The target is a YcfA family protein from an Anaerolineae bacterium, and the sequence used here may be a single domain of it.

Target sequence: MRWKNIKARDLQILIGKLDLKDGKNRSAPHRKYWYYLDGKKHHRITLPNIHGGSGSISTGFLQKIRNQLSVTNPQFIDLINCPLSAKEYEKIIRNK

The site combines a helix near the target's N-terminus with neighbouring loops and a segment toward its C-terminus. The binder is an antibody Fv.

Starting design: VH: QVQLVQSGAEVKKPGASVKVSCKASGYTFTKLVIHWVRQAPGQRLEWMGWINPGSGETKYSQKFQGRVTITRDTSASTAYMELSSLRSEDTAVYYCAGSRPRRYLERLLIYWGQGTLVTVSS VL: DIQMTQSPSTLSASVGDRVTITCRASQSVFLLLAWYQQKPGKAPKLLIYDISKLQSGVPSRFSGSGSGTEFTLTISSLQPDDFATYYCQQYLRYPFTFGQGTKVEIK

Modelled complex:
């Protein structure tokens, strides 16, 4: 499966879609985000520099993101392209 | 061309509920995302929530959680927003706004209804 | 909630003037910022999305710039049709939030 056309901007949308919270660090910019479940930190996702929005993202980095999200390749594509909703993602996580 | 047509102005007393309709045409209703946004006189726009009419899934602003209900009737190509326990502060123009769900475009407010004035007075 | 603050609140200008409106977000919204125009008694109209992309049918005298937390809407040569109120809006995180608006009035 090819992940061409997945851009940094798509990861910006993912941050908003899953309500990922910045890990916050005053000494340096951090690209670590937390997925919250029931108001508590559940797992961490490491994202590349996404400020530009148009940059390409290596397949290796995309695979790391997919692994951290705990989804299959088709689910990852569906999460990026909208068919897999935030509610459906929550169901996936609860069944782990 | 997508058109959104809303129901007419309403006058309500405090404590009542109001239900505003938004009829879509010019595109497949179940393939839009319908947002509701309000604007009190002289105030900024305020996002209330959205519905995906195909799935029935909704998202609400926390500010309105518990008082707002967004629904749809797919056979009528119509979305509804119901706001309960009305207060004078709920006096505003209520808009529906639509977008087509493709990646991030469901977050943009592209097609707008004409607005519905809801006045809450004792 | 991400707070959006616009400046100025009101601006008086003449036809032909260059007009600049600024918008500040309380936290980064990346590229996910839009500008809307609203005339009295009318629904808002989307002008610009993703900071700088013009919506279809919007005149090229409108432009947007900025990054992260600071954004600017510019009208290069103000026209009579441009006297209106302008709102910025972030669409990164729920709830989507708007600036308080900038009213552009005839001088």
């Amino acid at each position: 499966m090819r992940w061409k056309n997945i851009k940094a901007r798509d990861l910006q949308i993912l941050i908003g879609k899953l309500d990922l919270k910045d890990g916050k660090n005053r000494s340096a910019p951090h690209r670590k985000y937390w997925y919250y479940l029931d108001g508590k930190k559940h797992h961490r996702i490491t994202l590349p520099n996404i400020h530009g929005g148009s940059g390409s993202i290596s397949t290796g980095f995309l695979q790391k993101i997919r692994n951290q999200l705990s989804v299959t390749n088709p689910q990852f594509i569906d999460l990026i392209n909208c068919p897999l909703s935030a509610k459906e993602y929550e169901k996936i996580i609860r069944n782990k | 061309q997508v058109q959104l047509v809303q129901s007419g102005a309403e006058v309500k007393k405090p404590g009542a509920s109001v239900k505003v309709s938004c009829k879509a045409s010019g595109y497949t209703f179940t393939k839009l995302v319908i947002h509701w946004v309000r604007q009190a006189p002289g105030q900024r726009l305020e996002w209330m929530g959205w519905i995906n009419p195909g799935s029935g899934e909704t998202k609400y602003s926390q500010k309105f959680q518990g008082r707002v209900t967004i629904t749809r009737d797919t056979s009528a190509s119509t979305a509804y927003m119901e706001l309960s326990s009305l207060r004078s502060e709920d006096t505003a123009v209520y808009y529906c706004a639509g977008s087509r769900p493709r990646r991030y475009l469901e977050r943009l407010l592209i097609y707008w209804g004409q607005g519905t004035l809801v006045t809450v007075s004792s | 909630d991400i707070q959006m603050t616009q400046s100025p609140s009101t601006l008086s200008a003449s036809v032909g003037d260059r007009v600049t409106i600024t918008c500040r977000a309380s936290q980064s919204v990346f590229l996910l910022l839009a500008w809307y125009q609203q005339k009295p008694g009318k629904a808002p109209k989307l002008l610009i999305y993703d900071i700088s992309k013009l919506q279809s049918g919007v005149p090229s005298r409108f432009s947007g710039s900025g990054s992260g937390t600071e954004f600017t809407l510019t009208i290069s040569s103000l026209q009579p049709d441009d006297f209106a109120t302008y709102y910025c809006q972030q669409y990164l995180r729920y709830p989507f939030t708007f600036g308080q608006g900038t009213k552009v009035e005839i001088k």

Binder residues carry H: or L: for the heavy or light chain, and target residues have no prefix. Numbering runs sequentially along each chain, not by an antibody scheme. All structures and binding effects are computed rather than measured, and may be mistaken.

At the start, L:Phe30, L:Leu31 and L:Leu32 of CDR-L1 gather around Gln12 on the helix, while H:Tyr104 of CDR-H3 lies against Arg9 and Ile13. Salt bridges join L:Asp50 to Arg9, H:Arg103 to Asp10, and L:Arg93 to Asp19. Each candidate is made from, and compared with, the best design so far, called the template.

## Candidate 1

As a result of L:F30M + L:L92Q, much predicted affinity is lost. In the template, L:Phe30 rests against Gln12, Ile15, Ile50 and His51, while L:Leu92 of CDR-L3 only grazes Gln12 and Gly16. The variant cannot be placed reliably on the target. Flexible methionine may replace the ring poorly, or glutamine may be too polar, but the effects cannot be separated.

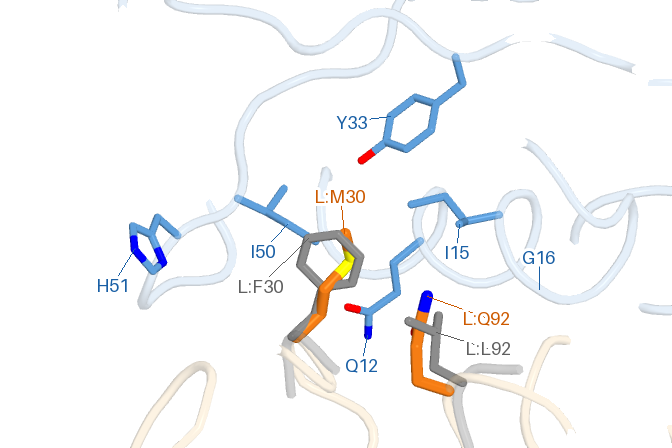
L:F30M + L:L92Q near Gln12, Ile15, Gly16, Ile50 and His51, with old side chains gray, new ones orange and target residues blue. Throughout, dashed lines are the polar contacts of just the one model drawn; the description keeps to bonds found in a majority of the models.

## Candidate 2

With H:R107L + L:L92N in place, the binder is predicted to bind far more loosely. Both original residues sit lightly on the helix, with H:Arg107 of CDR-H3 skimming Ile13, Gly16 and Lys17. No dependable bound structure emerges, and such faint starting contacts do not explain so large a loss.

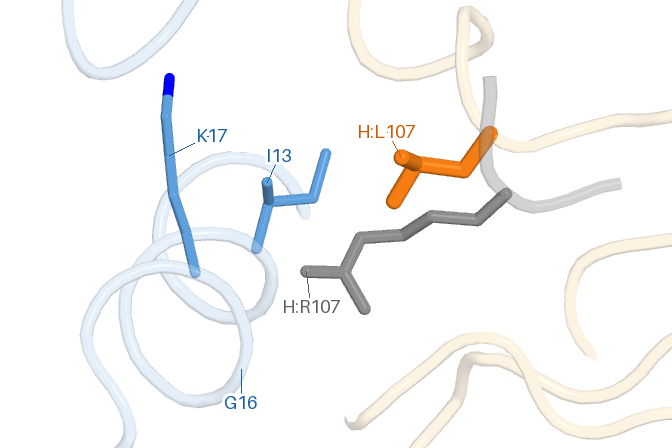
H:R107L beside Ile13, Gly16 and Lys17.

## Candidate 3

Checked in silico, L:Y91F + L:L92F looks like an upgrade, and it becomes the template. L:Phe92 settles against Ile15 and Gly16, where leucine hardly reached the helix. Glycine has no side chain, so it plausibly leaves a flat surface for an aromatic ring to cover.

L:Phe91 brushes Arg9, whereas the tyrosine had no consistent contact. Elsewhere, L:Asp50 fits more closely against Arg9, and the H:Thr58 backbone gains a hydrogen bond to Lys87. The contacts suggest a role for L:Phe92, but neither mutation is tested alone.

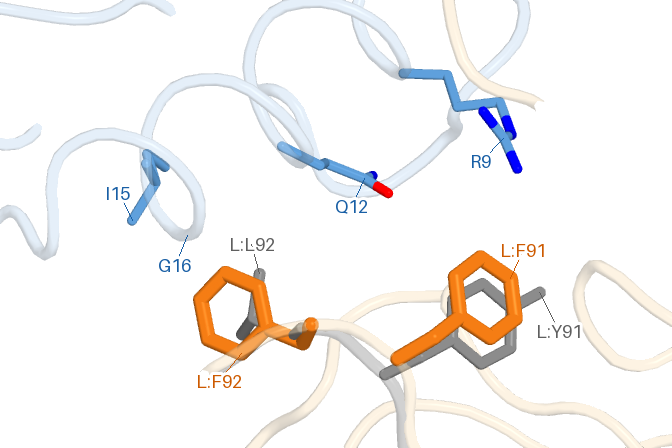
L:Y91F + L:L92F with Arg9, Gln12, Ile15 and Gly16.

## Candidate 4

Carrying L:L32R + L:R93F, the binder is severely impaired in predicted binding relative to the template. L:Leu32 lies against Arg9, Gln12 and Ile13, and L:Arg93 pairs with Asp19 and hydrogen-bonds to the Leu20 backbone. The variant has no credible docked arrangement. Likely costs are a new positive charge beside Arg9 and removal of the Asp19 salt bridge.

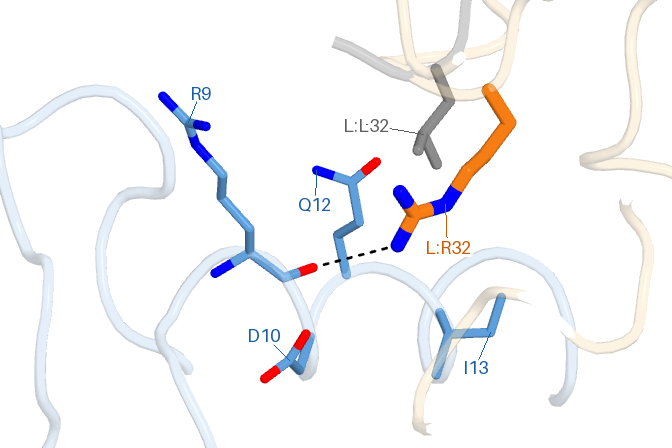
L:L32R among Arg9, Asp10, Gln12 and Ile13.

## Candidate 5

The computed outcome of H:E57D + L:F92L is a large loss of binding. In CDR-H2, H:Glu57 hydrogen-bonds to Ser85 and leans on Lys87; the shorter aspartate instead forms a salt bridge with Lys87. L:Leu92 keeps the Ile15 contact but gives up Gly16. The H:Thr58 hydrogen bond also goes, as do the contacts of H:Arg103 with Asn5 and Ile80. A new salt bridge does not appear to offset this wider loosening, whichever mutation causes it.

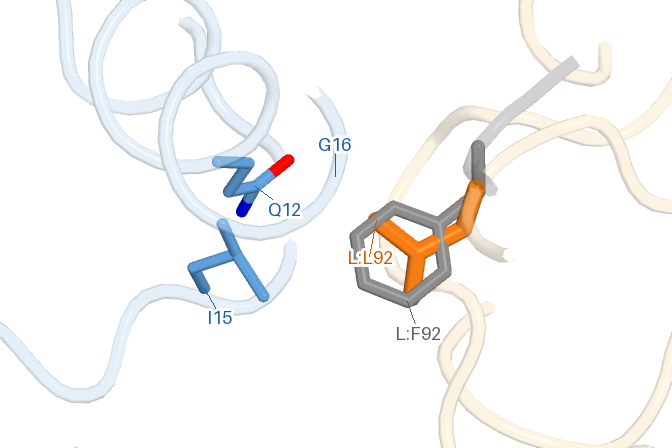
L:F92L beside Gln12, Ile15 and Gly16.

## Candidate 6

As a result of L:L32Y + L:F92I, modelled affinity falls sharply. L:Tyr32 retains leucine's neighbours and adds hydrogen bonds to the backbone of Arg9 and Ile13. However, L:Ile92 meets Ile13 instead of Ile15 and Gly16, L:Phe30 loses Ile50, L:Asp50 sits less closely on Arg9, and the H:Thr58 bond disappears. The bulkier tyrosine or the branched isoleucine may shift how the light chain seats on the helix.

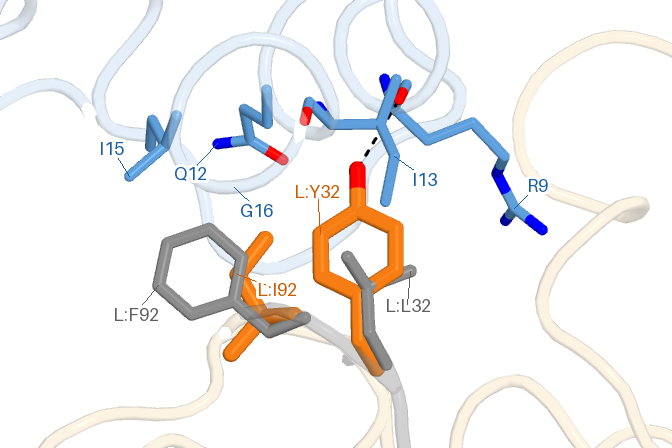
L:L32Y + L:F92I with Arg9, Gln12, Ile13, Ile15 and Gly16.

## Candidate 7

Once H:Y104H is introduced, the binder is expected to bind more loosely. Histidine touches Arg9 and Ile13 as tyrosine does, but L:Asp50 loses its close fit against Arg9. This single mutation may therefore act indirectly, through the surroundings of Arg9, since its own contacts offer no explanation.

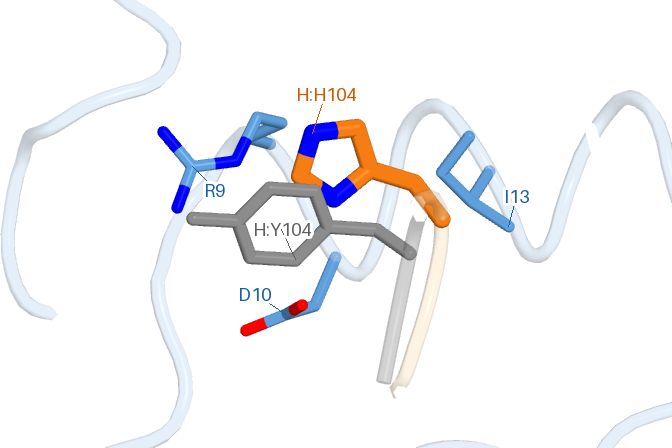
H:Y104H near Arg9, Asp10 and Ile13.

## Candidate 8

In silico, L:F30L + L:R93P looks like a major downgrade. It removes both the ring lying against Gln12, Ile15 and Ile50 and the arginine that engages Asp19 and Leu20. Proline also restricts the backbone and could distort CDR-L3. With the variant's position on the target uncertain, these explanations remain inferences.

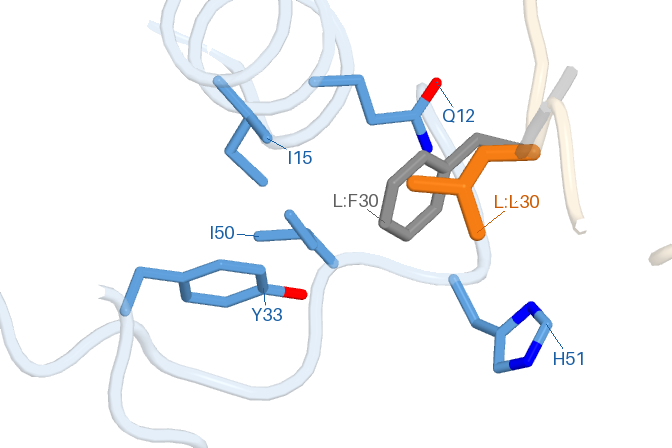
L:F30L laid onto the earlier design's pose, near Gln12, Ile15, Ile50 and His51.

## Candidate 9

Carrying L:F91Y + L:F92D, the binder is predicted to bind far less well than the template. The first mutation restores the starting tyrosine, while the second puts a carboxylate where phenylalanine covers Ile15 and Gly16. No trustworthy complex results. Burying a charge without a partner is generally costly, which makes aspartate the likelier cause.

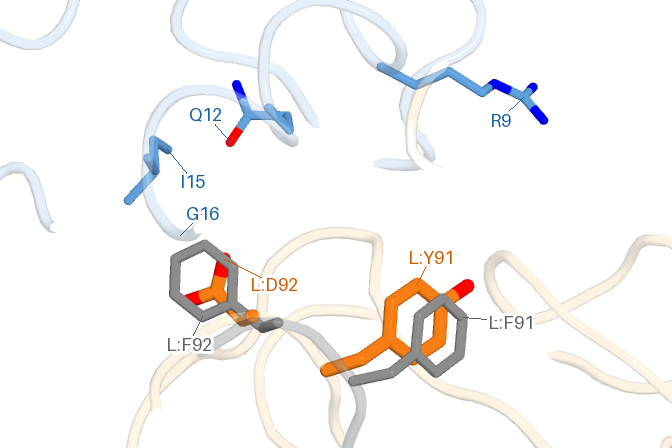
L:F91Y + L:F92D with Arg9, Gln12, Ile15 and Gly16.

## Candidate 10

The predicted outcome of L:L32E is a large loss of binding. Glutamate might seem a natural partner for Arg9, yet the variant finds no well-defined binding mode. Leucine probably supplies a nonpolar fit against Ile13 and the carbon chains of Arg9 and Gln12, and Arg9 already has L:Asp50 as a counter-charge. Here the loss belongs to this position alone.

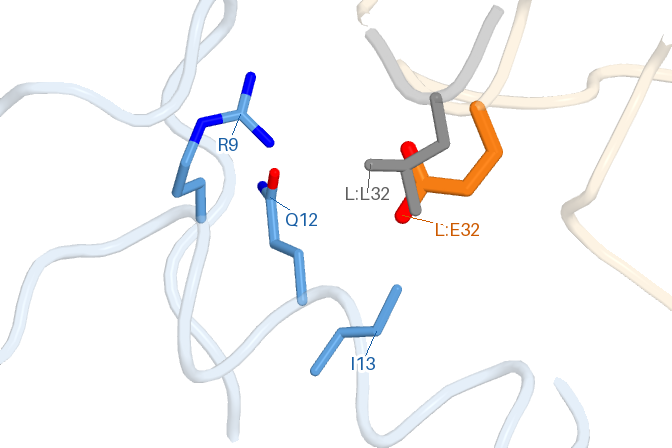
L:L32E against Arg9, Gln12 and Ile13.

## Candidate 11

As a result of L:L31N, predicted affinity is neither appreciably gained nor lost, and the template stays. Leucine's contacts with Arg9, Gln12 and Gly53 give way to an asparagine focused on Gln12, hydrogen-bonding through both side chain and backbone. H:Arg103 gains a backbone bond with Asn81 but sits less snugly against Asp10 and Ile80. These exchanges appear to cancel, so the position tolerates a polar residue.

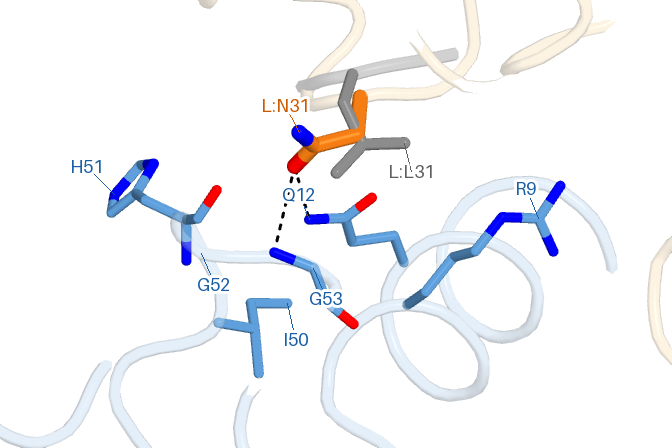
L:L31N near Arg9, Gln12 and the stretch from Ile50 to Gly53.

## Candidate 12

With H:Y104N in place, the binder is predicted to bind more tightly, and the mutation is carried forward. Asparagine stays against Ile13 but no longer lies along Arg9. The H:Thr58 hydrogen bond is lost, as is the close fit of H:Arg103 against Asp10 and Ile80. These losses do not explain the gain. A compact amide may suit this charged neighbourhood, but the histidine result shows that being smaller and more polar than tyrosine is not enough.

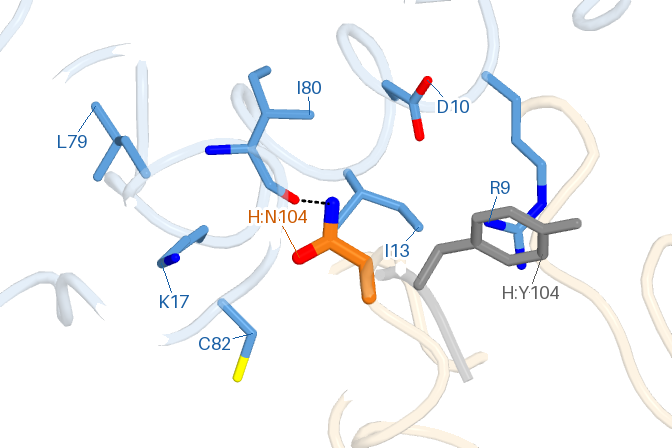
H:Y104N with nearby Arg9, Asp10, Ile13, Ile80 and Cys82.

## Candidate 13

Checked in silico, H:R103K + L:L32F looks like a downgrade. Lysine preserves the Asp10 salt bridge and makes a backbone bond with Asn81, but loses arginine's hold on Asn5. L:Phe32 has the same neighbours as leucine, yet L:Phe30 pulls away from Ile50 and His51, and L:Asp50 fits less closely on Arg9. Crowding by the larger ring and loss of arginine's branched hydrogen-bonding group are both plausible causes.

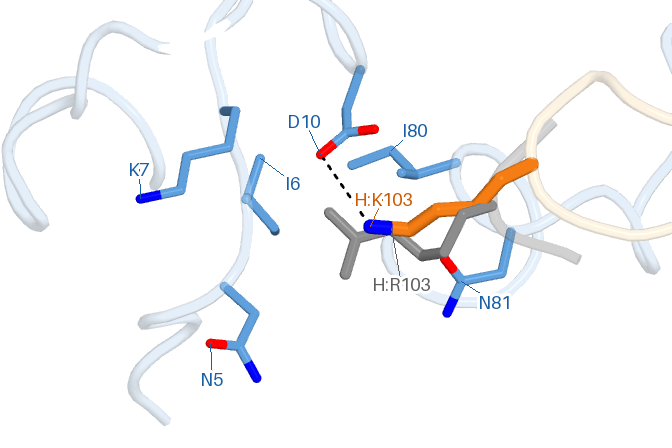
H:R103K near Asn5, Asp10, Ile80 and Asn81.

## Candidate 14

Carrying L:L32N + L:D50R, the binder is greatly impaired in modelled binding. Asparagine replaces the nonpolar contact with Arg9, Gln12 and Ile13, while the charge reversal in CDR-L2 would turn attraction to Arg9 into repulsion. Either could be enough, and the complex is too uncertain to show new contacts.

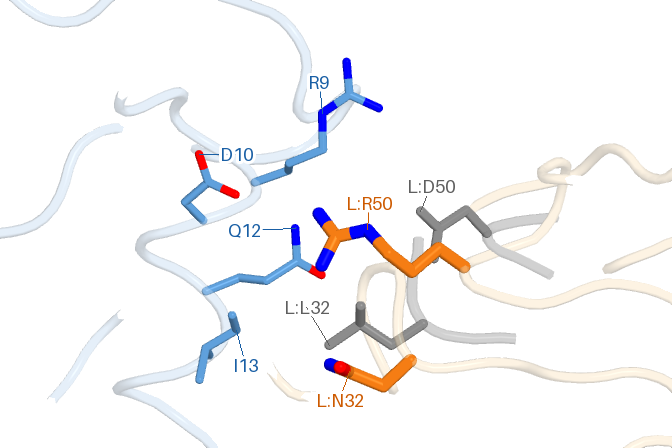
L:L32N + L:D50R with Arg9, Asp10, Gln12 and Ile13.

## Candidate 15

The computed outcome of L:L31I + L:Y94S is a gain in binding, and both mutations enter the template. L:Ile31 keeps the backbone hydrogen bond to Gln12, but its side chain meets Arg9 instead of Gln12 and Gly53. Neither L:Tyr94 nor L:Ser94 contacts the target consistently.

The heavy chain also readjusts: H:Val33 meets Pro83, and H:Trp50 and H:Glu57 meet Leu84, while H:Glu57 releases Ser85 and H:Glu106 leaves Cys82. Better nonpolar coverage of this target loop may underlie the gain, but neither mutation can be credited separately.

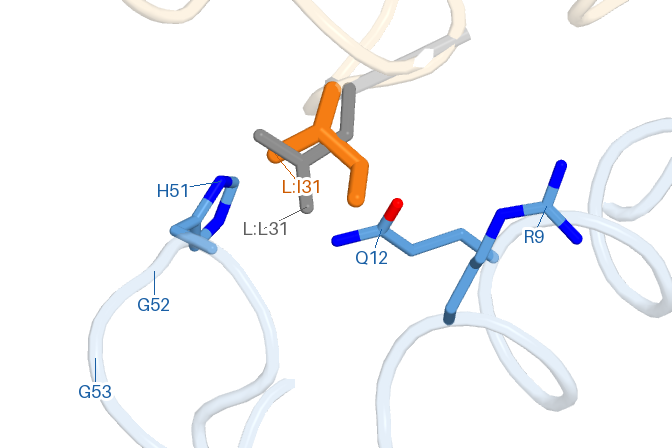
L:L31I near Arg9, Gln12, His51, Gly52 and Gly53.

## Candidate 16

As a result of L:L32E + L:F92Y, predicted affinity drops steeply. The template's leucine and phenylalanine together cover the helix from Arg9 to Gly16, and the variant yields no convincing placement there. Because L:L32E is already damaging alone, this says little about the added tyrosine hydroxyl.

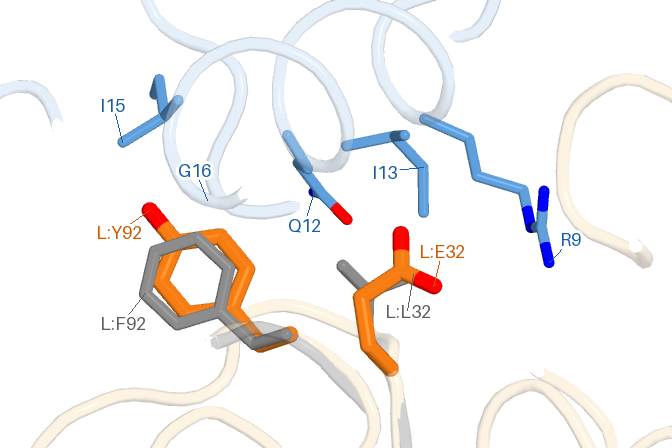
L:L32E + L:F92Y laid onto the earlier design's pose, with Arg9, Gln12, Ile13, Ile15 and Gly16.

## The design and its interface

The best design is candidate 15, which carries H:Y104N + L:L31I + L:Y91F + L:L92F + L:Y94S. It is predicted to bind far better than the start, and its interface is modelled with confidence.

Final design: VH: QVQLVQSGAEVKKPGASVKVSCKASGYTFTKLVIHWVRQAPGQRLEWMGWINPGSGETKYSQKFQGRVTITRDTSASTAYMELSSLRSEDTAVYYCAGSRPRRNLERLLIYWGQGTLVTVSS VL: DIQMTQSPSTLSASVGDRVTITCRASQSVFILLAWYQQKPGKAPKLLIYDISKLQSGVPSRFSGSGSGTEFTLTISSLQPDDFATYYCQQFFRSPFTFGQGTKVEIK

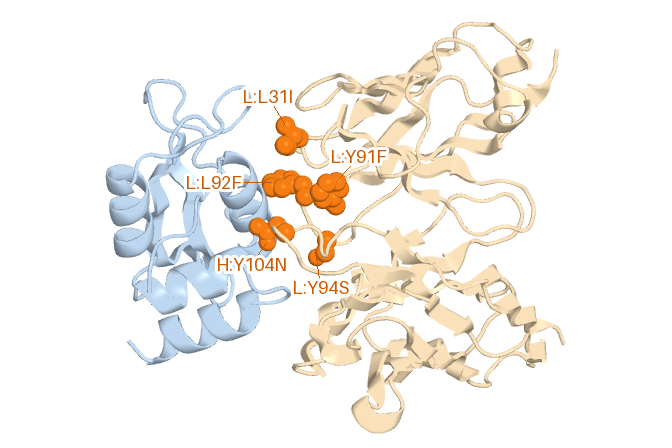
The whole final complex, with the target pale blue, the binder pale orange and side chains that differ from the start as orange spheres.

The predictions favor nonpolar coverage of the target helix: leucine at L:32 against Arg9, Gln12 and Ile13, phenylalanine at L:92 over Gln12, Ile15 and Gly16, and phenylalanine at L:30 reaching from the helix to Ile50 and His51. Evidence is firmest at L:32, since the other positions change only in pairs.

Around this core, they favor keeping the salt bridges from L:Asp50 to Arg9, H:Arg103 to Asp10 and L:Arg93 to Asp19, although none is tested alone. At H:104, asparagine is preferred to tyrosine and histidine; in the final model it touches Ile13 and hydrogen-bonds to Asp10 and, through its backbone, to Arg9. L:31 is more permissive, with leucine, asparagine and isoleucine all able to make the backbone bond to Gln12. H:Val33, H:Trp50, H:Glu57, H:Pro101 and H:Glu106 extend the interface over Pro83 and Leu84.

The predictions argue against glutamate at L:32 and, less directly, against other polar or bulky residues there, polar or aliphatic substitutes for L:Phe92, and removal of the L:Phe30 ring. They also discourage adding a hydrogen bond or salt bridge at the expense of the fit along the helix.